# Side-chain swaps in a nanobody against interleukin-20

The nanobody covers a mostly helical surface of the cytokine interleukin-20. One helix offers a hydrophobic strip flanked by polar and acidic side chains, while a neighbouring helix presents several basic ones. All structures and outcomes here come from a structural model, so they are plausible predictions that no experiment has checked.

Target sequence: MKGFGLAFGLFSAVGFLLWTPLTGLKTLHLGSCVITANLQAIQKEFSEIRDSVQAEDTNIDIRILRTTESLKDIKSLDRCCFLRHLVRFYLDRVFKVYQTPDHHTLRKISSLANSFLIIKKDLSVCHSHMACHCGEEAMEKYNQILSHFIELELQAAVVKALGELGILLRWMEEML

Starting nanobody: EVQLVESGGGLVQAGGSLRLSCVASGITLENSTNAWYRQPPGNERDWVATIRKTRTLYADSVKGRFTVSRDNAKNTLYLQMNSLEPEDTATYYCWDYKGKIWGQGTLVTVSS

Structure prediction before any mutation:
């Protein structure tokens, strides 16, 4: 038998493999750009740290992700570019920068970052195929997010942006 | 009329330095947020740097090599670009949050 542990009963390796891919992967439609992502897994990982991260945010009157109510409010051609910039923002300025003594939280953030790296790769394919138009609307919305982020001291901004990840995940879910 | 005018672009050898300026008229840059973006030939615009008051943010590809600054007395935004690489070849644009306005761009070409 081999090798996979299939001989171990099954519950195993085969069932697990079939279940995991089918239940997790969703197709997001971003204008001409179509990507797949395991949004359910990402949402579950975030839910495990959401309350503690949001409790750390003392600037409750400020919202970083306030530039739109939904990606549907952005021209379909511009949605890929907007999301591509925002995914890179979370990777480079939030996940990489966040600090906490809680190793459990850091492990969850590493898992979220790995998931976002997959999304970043897929958006880069769309970009290389000219399916990610960066019109003025996408650029303006992203500039507003950066302006809101830089208004705070770095660590306060990082904590707030991490606590707002649920807003981004909802925007992505609306593209299913 | 509110306007941003970039200047200082040109041809420079790899490893060289260049300083871009963005002069604002009709609007005051102080207490606003300003950004630099660049558009490589045949590509879409990418974010480079943002400044508000004393805080700055940089794209990872330019961090440590580029410095954004502002001279409020001259109402001018700057981008100091050091250790330039051929991949930095692009048209560079400045942006102002209060005016919601872009400049017209200045071309930087980095030769190997």
């Amino acid at each position: 038998m081999k090798g996979f542990g299939l001989a171990f009963g099954l519950f195993s390796a085969v069932g697990f493999l079939l279940w995991t891919p089918l239940t997790g992967l969703k197709t997001l439609h971003l204008g001409s750009c179509v990507i797949t992502a395991n949004l359910q897994a990402i949402q579950k990982e975030f839910s495990e740290i959401r309350d503690s991260v949001q409790a750390e945010d003392t600037n409750i009157d400020i919202r970083i992700l306030r530039t739109t109510e939904s990606l549907k409010d952005i021209k379909s051609l511009d949605r890929c570019c907007f999301l591509r910039h925002l995914v890179r923002f979370y990777l480079d300025r939030v996940f990489k920068v966040y600090q906490t003594p809680d190793h459990h939280t850091l492990r969850k953030i590493s898992s979220l970052a790995n998931s976002f790296l997959i999304i970043k790769k897929d958006l880069s394919v769309c970009h290389s195929h000219m399916a990610c138009h960066c019109g003025e609307e996408a650029m303006e919305k992203y500039n507003q997010i950066l302006s809101h982020f830089i208004e705070l001291e770095l660590q306060a901004a990082v904590v707030k942006a991490l606590g707002e990840l649920g807003i981004l995940l909802r925007w992505m879910e609306e593209m299913l | 009329e509110v306007q941003l005018v970039e200047s200082g672009g040109g041809l420079v050898q790899a490893g060289g330095s260049l300083r871009l300026s963005c002069v604002a008229s009709g609007i005051t840059l102080e207490n606003s947020t300003n950004a630099w973006y660049r558009q490589p030939p045949g590509n879409e615009r990418d974010w480079v740097a943002t400044i508000r008051k004393t805080r700055t943010l940089y794209a990872d590809s330019v961090k440590g090599r580029f410095t954004v600054s502002r001279d409020n007395a001259k109402n001018t935004l700057y981008l100091q670009m050091n250790s330039l690489e051929p991949e930095d070849t692009a048209t560079y644009y400045c942006w102002d949050y209060k005016g919601k306005i872009w400049g017209q761009g200045t071309l930087v070409t980095v030769s190997s």

Numbering is sequential along each chain and follows no antibody scheme. Each step is made from, and compared with, the parent sequence, meaning the best design so far.

## Step 1: R55I + L57Y

In CDR2, R55 touches target I150, hydrogen-bonds to the E151 backbone and forms a salt bridge with E153. L57 rests against target F149 and I150. With both swapped, predicted binding is greatly reduced, and the parent sequence stays.

No reliable pose emerges. Lost polar contacts or crowding by tyrosine could each be responsible.

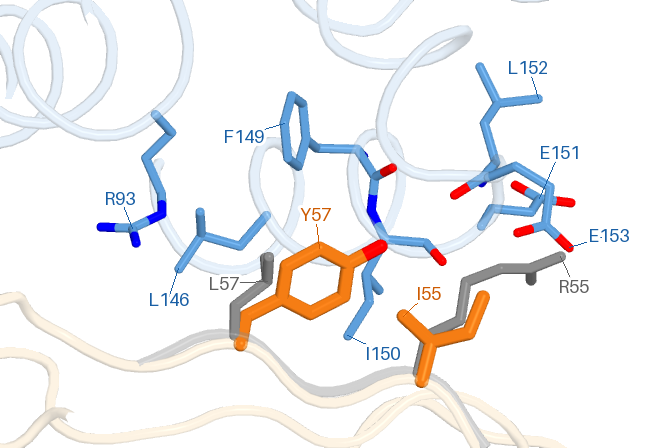
R55I + L57Y laid onto the earlier pose near target F149, I150, E151 and E153, with old side chains gray, new ones orange and target residues blue. These views use one predicted model apiece and draw its polar contacts as dashes; the text goes by what most predictions agree on, which may be fewer bonds.

## Step 2: R52F

R52, also in CDR2, lies against target I150 and E151 without forming a salt bridge. The phenylalanine variant is superior by the score and becomes the parent sequence.

F52 touches the same residues, while binder T33 loses its hydrogen bond to target S147. A rigid, nonpolar ring probably covers I150 better than a flexible, charged chain does.

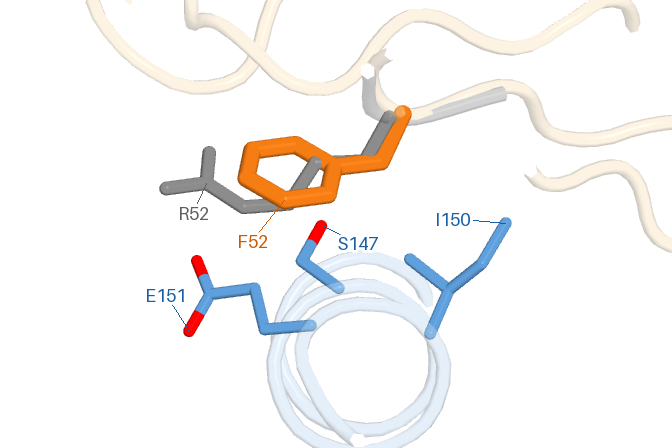
R52F beside target S147, I150 and E151.

## Step 3: Y58F + Y97F

Y58 in CDR2 hydrogen-bonds through its backbone to target R93, and Y97 in CDR3 contacts target Q144 and S147. Removing both hydroxyls sharply reduces predicted binding, so neither swap is kept.

Both phenylalanines retain those contacts, and binder T33 regains its bond to target S147. However, binder K100 and W102 lose touch with target E140 and E136, respectively. These modest shifts do not clearly explain so large a drop.

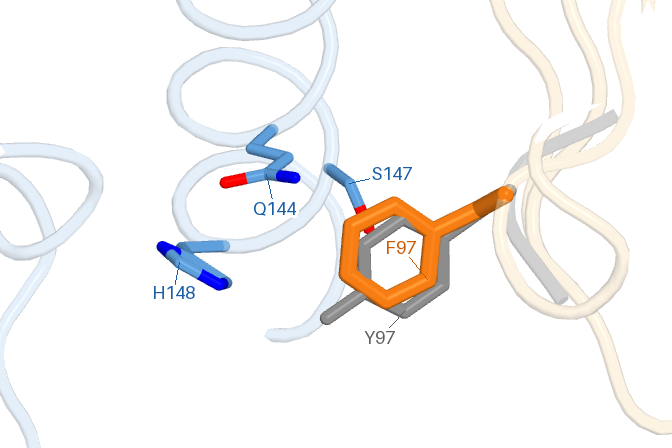
Y97F with target Q144, S147 and H148.

## Step 4: Y58W + K100R

Y58 makes its backbone bond to target R93, while K100 in CDR3 leans on target E140. Predicted binding is improved, and both swaps enter the parent sequence.

W58 keeps the backbone bond. R100 forms a salt bridge with target E140 and also reaches Q144. The broad guanidinium group may engage the carboxylate more readily than lysine does, although this step cannot divide the credit between the swaps.

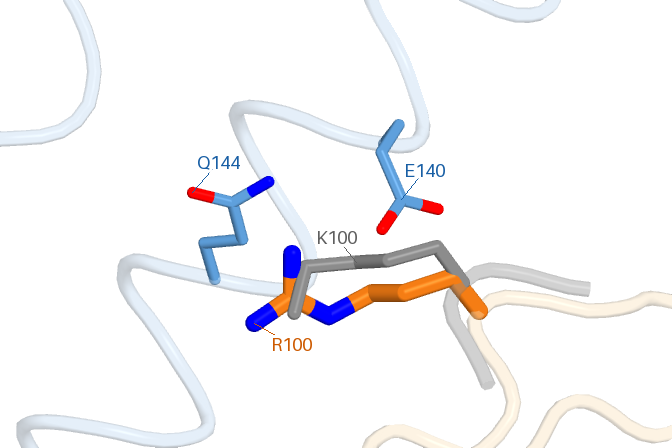
K100R next to target E140 and Q144.

## Step 5: W58Y + R100L

W58, bonded through its backbone to target R93, returns to tyrosine, and leucine replaces the R100 that pairs with target E140. The variant is far inferior by the score and is dropped.

It cannot be placed on the target with confidence. Since it differs from the step 2 design only at position 100, leucine is the likely cause, perhaps because it offers the acidic E140 no charge partner.

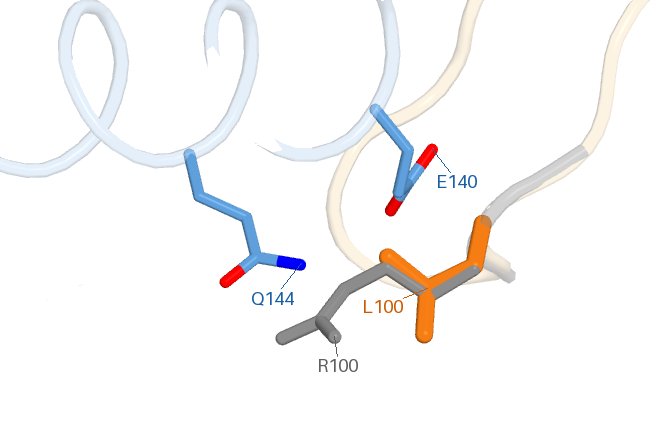
R100L laid onto the earlier pose beside target E140 and Q144.

## Step 6: R55E

In the parent sequence, R55 now touches target I150 and hydrogen-bonds to the backbone of I150 and E151. Reversing its charge greatly reduces predicted binding, so arginine stays.

The new pose is too uncertain to read. Backbone carbonyls at the end of a helix suit a positive hydrogen-bond donor. Glutamate cannot donate those bonds and may also be repelled by target E151 and E153.

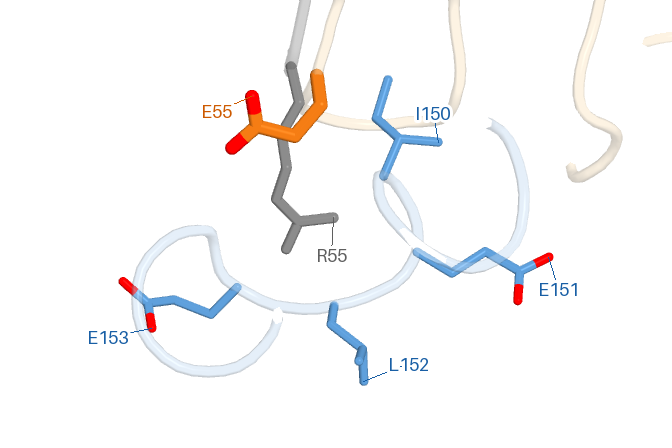
R55E near target I150, E151, L152 and E153.

## Step 7: T33V

T33 in CDR1 sits against target S147, and valine trades its hydroxyl for a methyl group. Predicted binding is essentially unchanged, and the parent sequence keeps threonine.

V33 touches target S147, I150 and E151. Meanwhile, binder N43 loses a hydrogen bond to target H127, and binder W102 loses contact with target E136. The gains and losses may simply cancel.

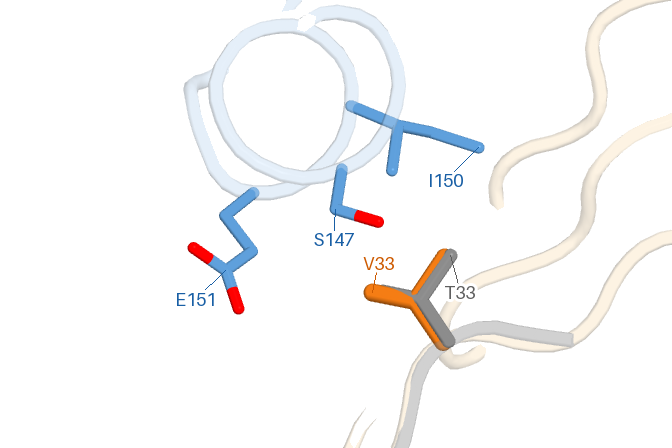
T33V with target S147, I150 and E151.

## Step 8: L57Y

L57, nestled against target F149 and I150, is now swapped on its own. By the score, tyrosine is far inferior, and leucine is retained.

The model settles on no dependable pose. The longer ring and its hydroxyl probably fit this hydrophobic spot poorly. This swap could account for the outcome of step 1, though that does not show R55I to be harmless.

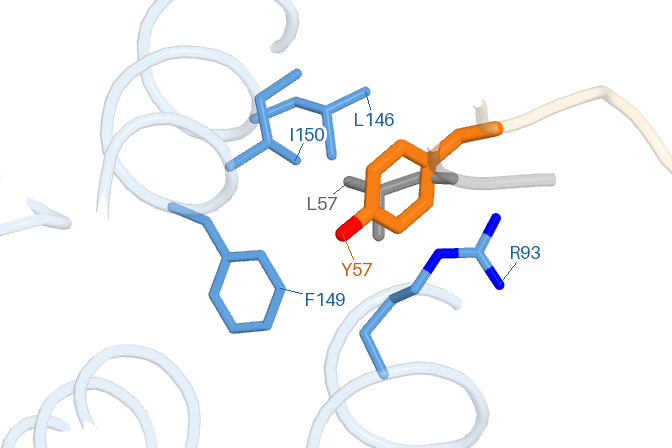
L57Y among target R93, L146, F149 and I150.

## Step 9: Y97K

The ring of Y97 in CDR3 lies on target Q144 and S147. With lysine in its place, predicted binding is greatly improved, and the variant becomes the parent sequence.

K97 still touches target S147 and adds a salt bridge to E151. New hydrogen bonds also join binder T33 to target E151 and binder R55 to the target L152 backbone. The likely benefit is a positive partner for E151, which may help seat the neighbouring loops as well.

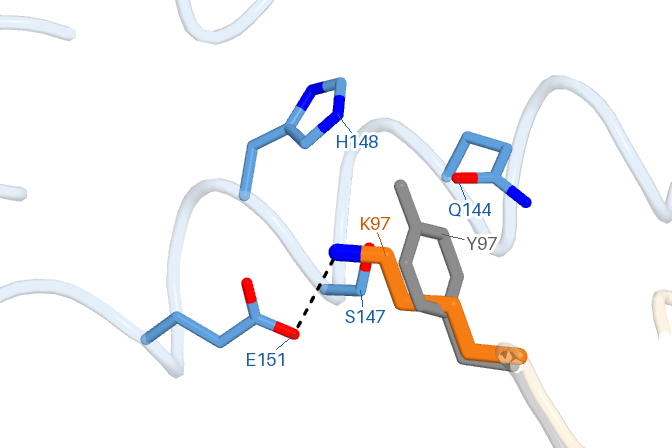
Y97K beside target Q144, S147, H148 and E151.

## Step 10: L57P

Proline replaces the CDR2 leucine that covers target F149 and I150. The result is far inferior by the score and is not carried forward.

P57 reaches only I150. Elsewhere, binder E44 trades its contacts with target H133 for salt bridges to R84 and R88. These apparently cannot make up for leaving F149 uncovered, and proline may also strain the binder's backbone.

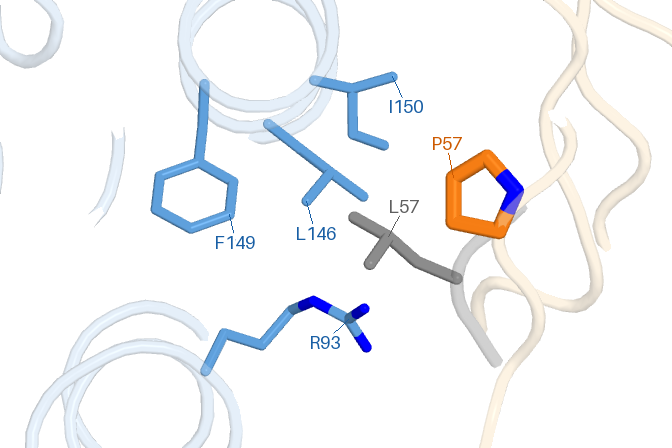
L57P near target L146, F149 and I150.

## Step 11: T50L + R100P

T50 in CDR2 touches target I150, and R100 holds its salt bridge to target E140. Together the swaps strongly reduce predicted binding, leaving the parent sequence as it is.

L50 adds contact with target L146, while P100 touches E140 without a charge to pair with it. Binder D46 loses its salt bridge to target R84 as binder E44 gains one, and binder K97 comes close to the like-charged target R66. Poorer charge pairing is a plausible cause, but neither swap is isolated.

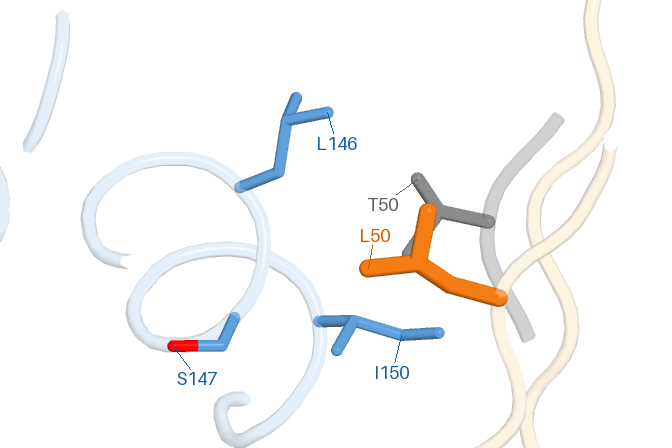
T50L with target L146, S147 and I150.

## Step 12: R55W + K97N

R55 hydrogen-bonds to the target backbone at I150, E151 and L152, and K97 pairs with the side chain of target E151. The double swap proves far inferior by the score and is set aside.

There is no trustworthy pose to inspect. Both swaps remove positive charge from around the acidic end of the target helix, which probably matters, though their shares are unknown.

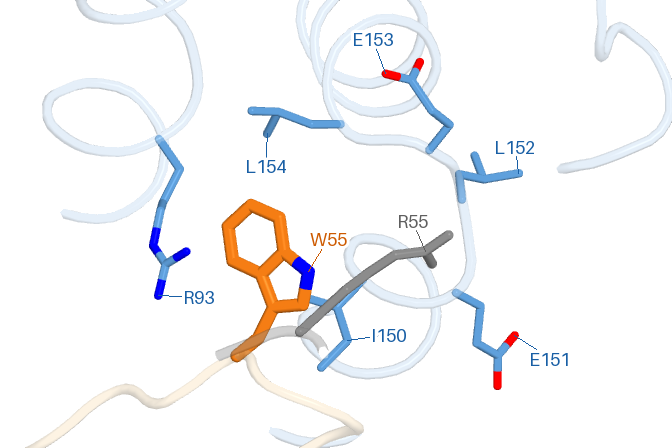
R55W near target I150, E151, L152 and E153.

## Step 13: F52I

F52 in CDR2 covers target I150 and E151. Predicted binding is much reduced with isoleucine, so phenylalanine remains.

The variant finds no well-defined position on the target. Hydrophobicity alone seems insufficient here, and a shorter, branched side chain may lack the ring's reach and flat face.

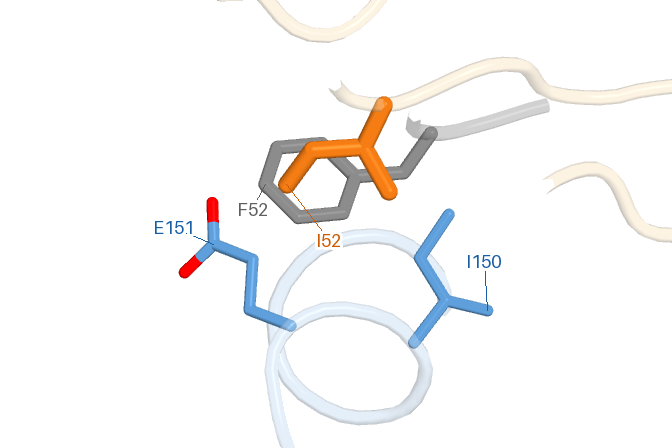
F52I beside target I150 and E151.

## Step 14: A35N + A59S

A35 in CDR1 only grazes target N143, and A59 in CDR2 has similarly faint contact with target R93. The more polar pair is far inferior by the score, and both alanines stay.

N35 gains a hydrogen bond to N143, while S59 remains marginal. Bonds are lost between binder E44 and target H133, binder R45 and target E136, and binder R55 and the target L152 backbone. One or both larger side chains may nudge the interface out of place.

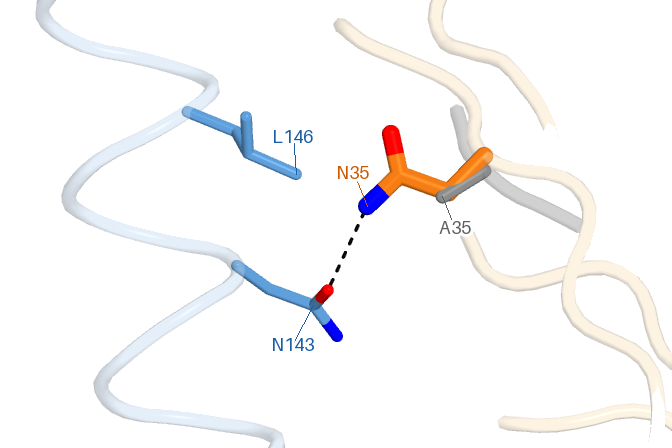
A35N next to target N143 and L146.

## Step 15: W95S

W95 in CDR3 lies across target E140 and N143 and hydrogen-bonds to E140. Shrinking it to serine greatly reduces predicted binding, and the swap is discarded.

S95 hydrogen-bonds to N143 but loses the ring's contacts. The bonds from binder E44 and R45 to target H133 and E136 also disappear. A small polar group probably cannot replace an indole that both fills space and donates a hydrogen bond.

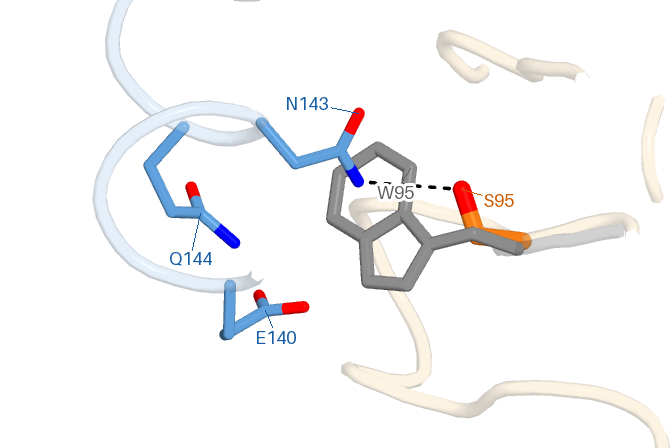
W95S with target E140, N143 and Q144.

## Step 16: F52V

Valine takes the place of the F52 ring that rests on target I150 and E151. This variant is far inferior by the score, and the parent sequence stands.

Its pose is unresolved. As with isoleucine, a short, branched side chain likely covers too little of this surface.

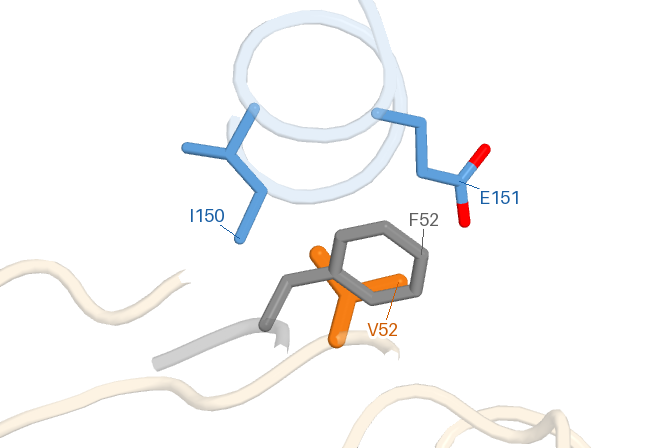
F52V beside target I150 and E151.

## The resulting design: R52F + Y58W + Y97K + K100R

The best design overall comes from step 9 and includes the swaps from steps 2 and 4. It is far superior to the start by the score, and its interface is predicted with confidence.

Final nanobody: EVQLVESGGGLVQAGGSLRLSCVASGITLENSTNAWYRQPPGNERDWVATIFKTRTLWADSVKGRFTVSRDNAKNTLYLQMNSLEPEDTATYYCWDKKGRIWGQGTLVTVSS

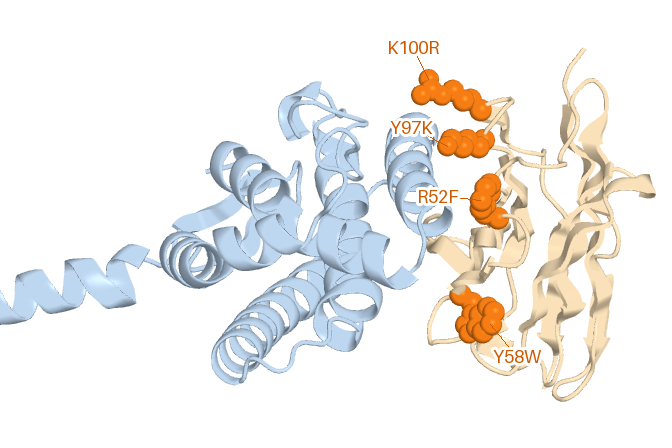
The whole final complex, with the target pale blue, the binder pale orange and the side chains changed by R52F + Y58W + Y97K + K100R as orange spheres.

## What interleukin-20 wants from a binder

The predictions favor positive side chains along the target's acidic helix: binder K97 at target E151, R100 at target E140, and R55 donating hydrogen bonds to the target backbone where the helix ends. Around target F149 and I150, they favor hydrophobic groups of particular shapes, namely phenylalanine at binder position 52 and leucine at 57. Position 95 suits a large ring that can hydrogen-bond to target E140. Binder W58 bonds through its backbone, and the value of its side chain is not isolated.

Framework residues, which no swap tests, complete the modelled interface. Binder Y37 bonds to target N143, D46 pairs with target R84 and R88, and W47 covers target Y142 and L146.

The predictions disfavor an acid at binder position 55, isoleucine or valine at 52, tyrosine or proline at 57, and serine at 95. Paired swaps that remove the positive charge at 97 or 100, or enlarge the alanines at 35 and 59, also fare poorly. An added contact is most promising when it leaves the surrounding packing and charge pairs intact.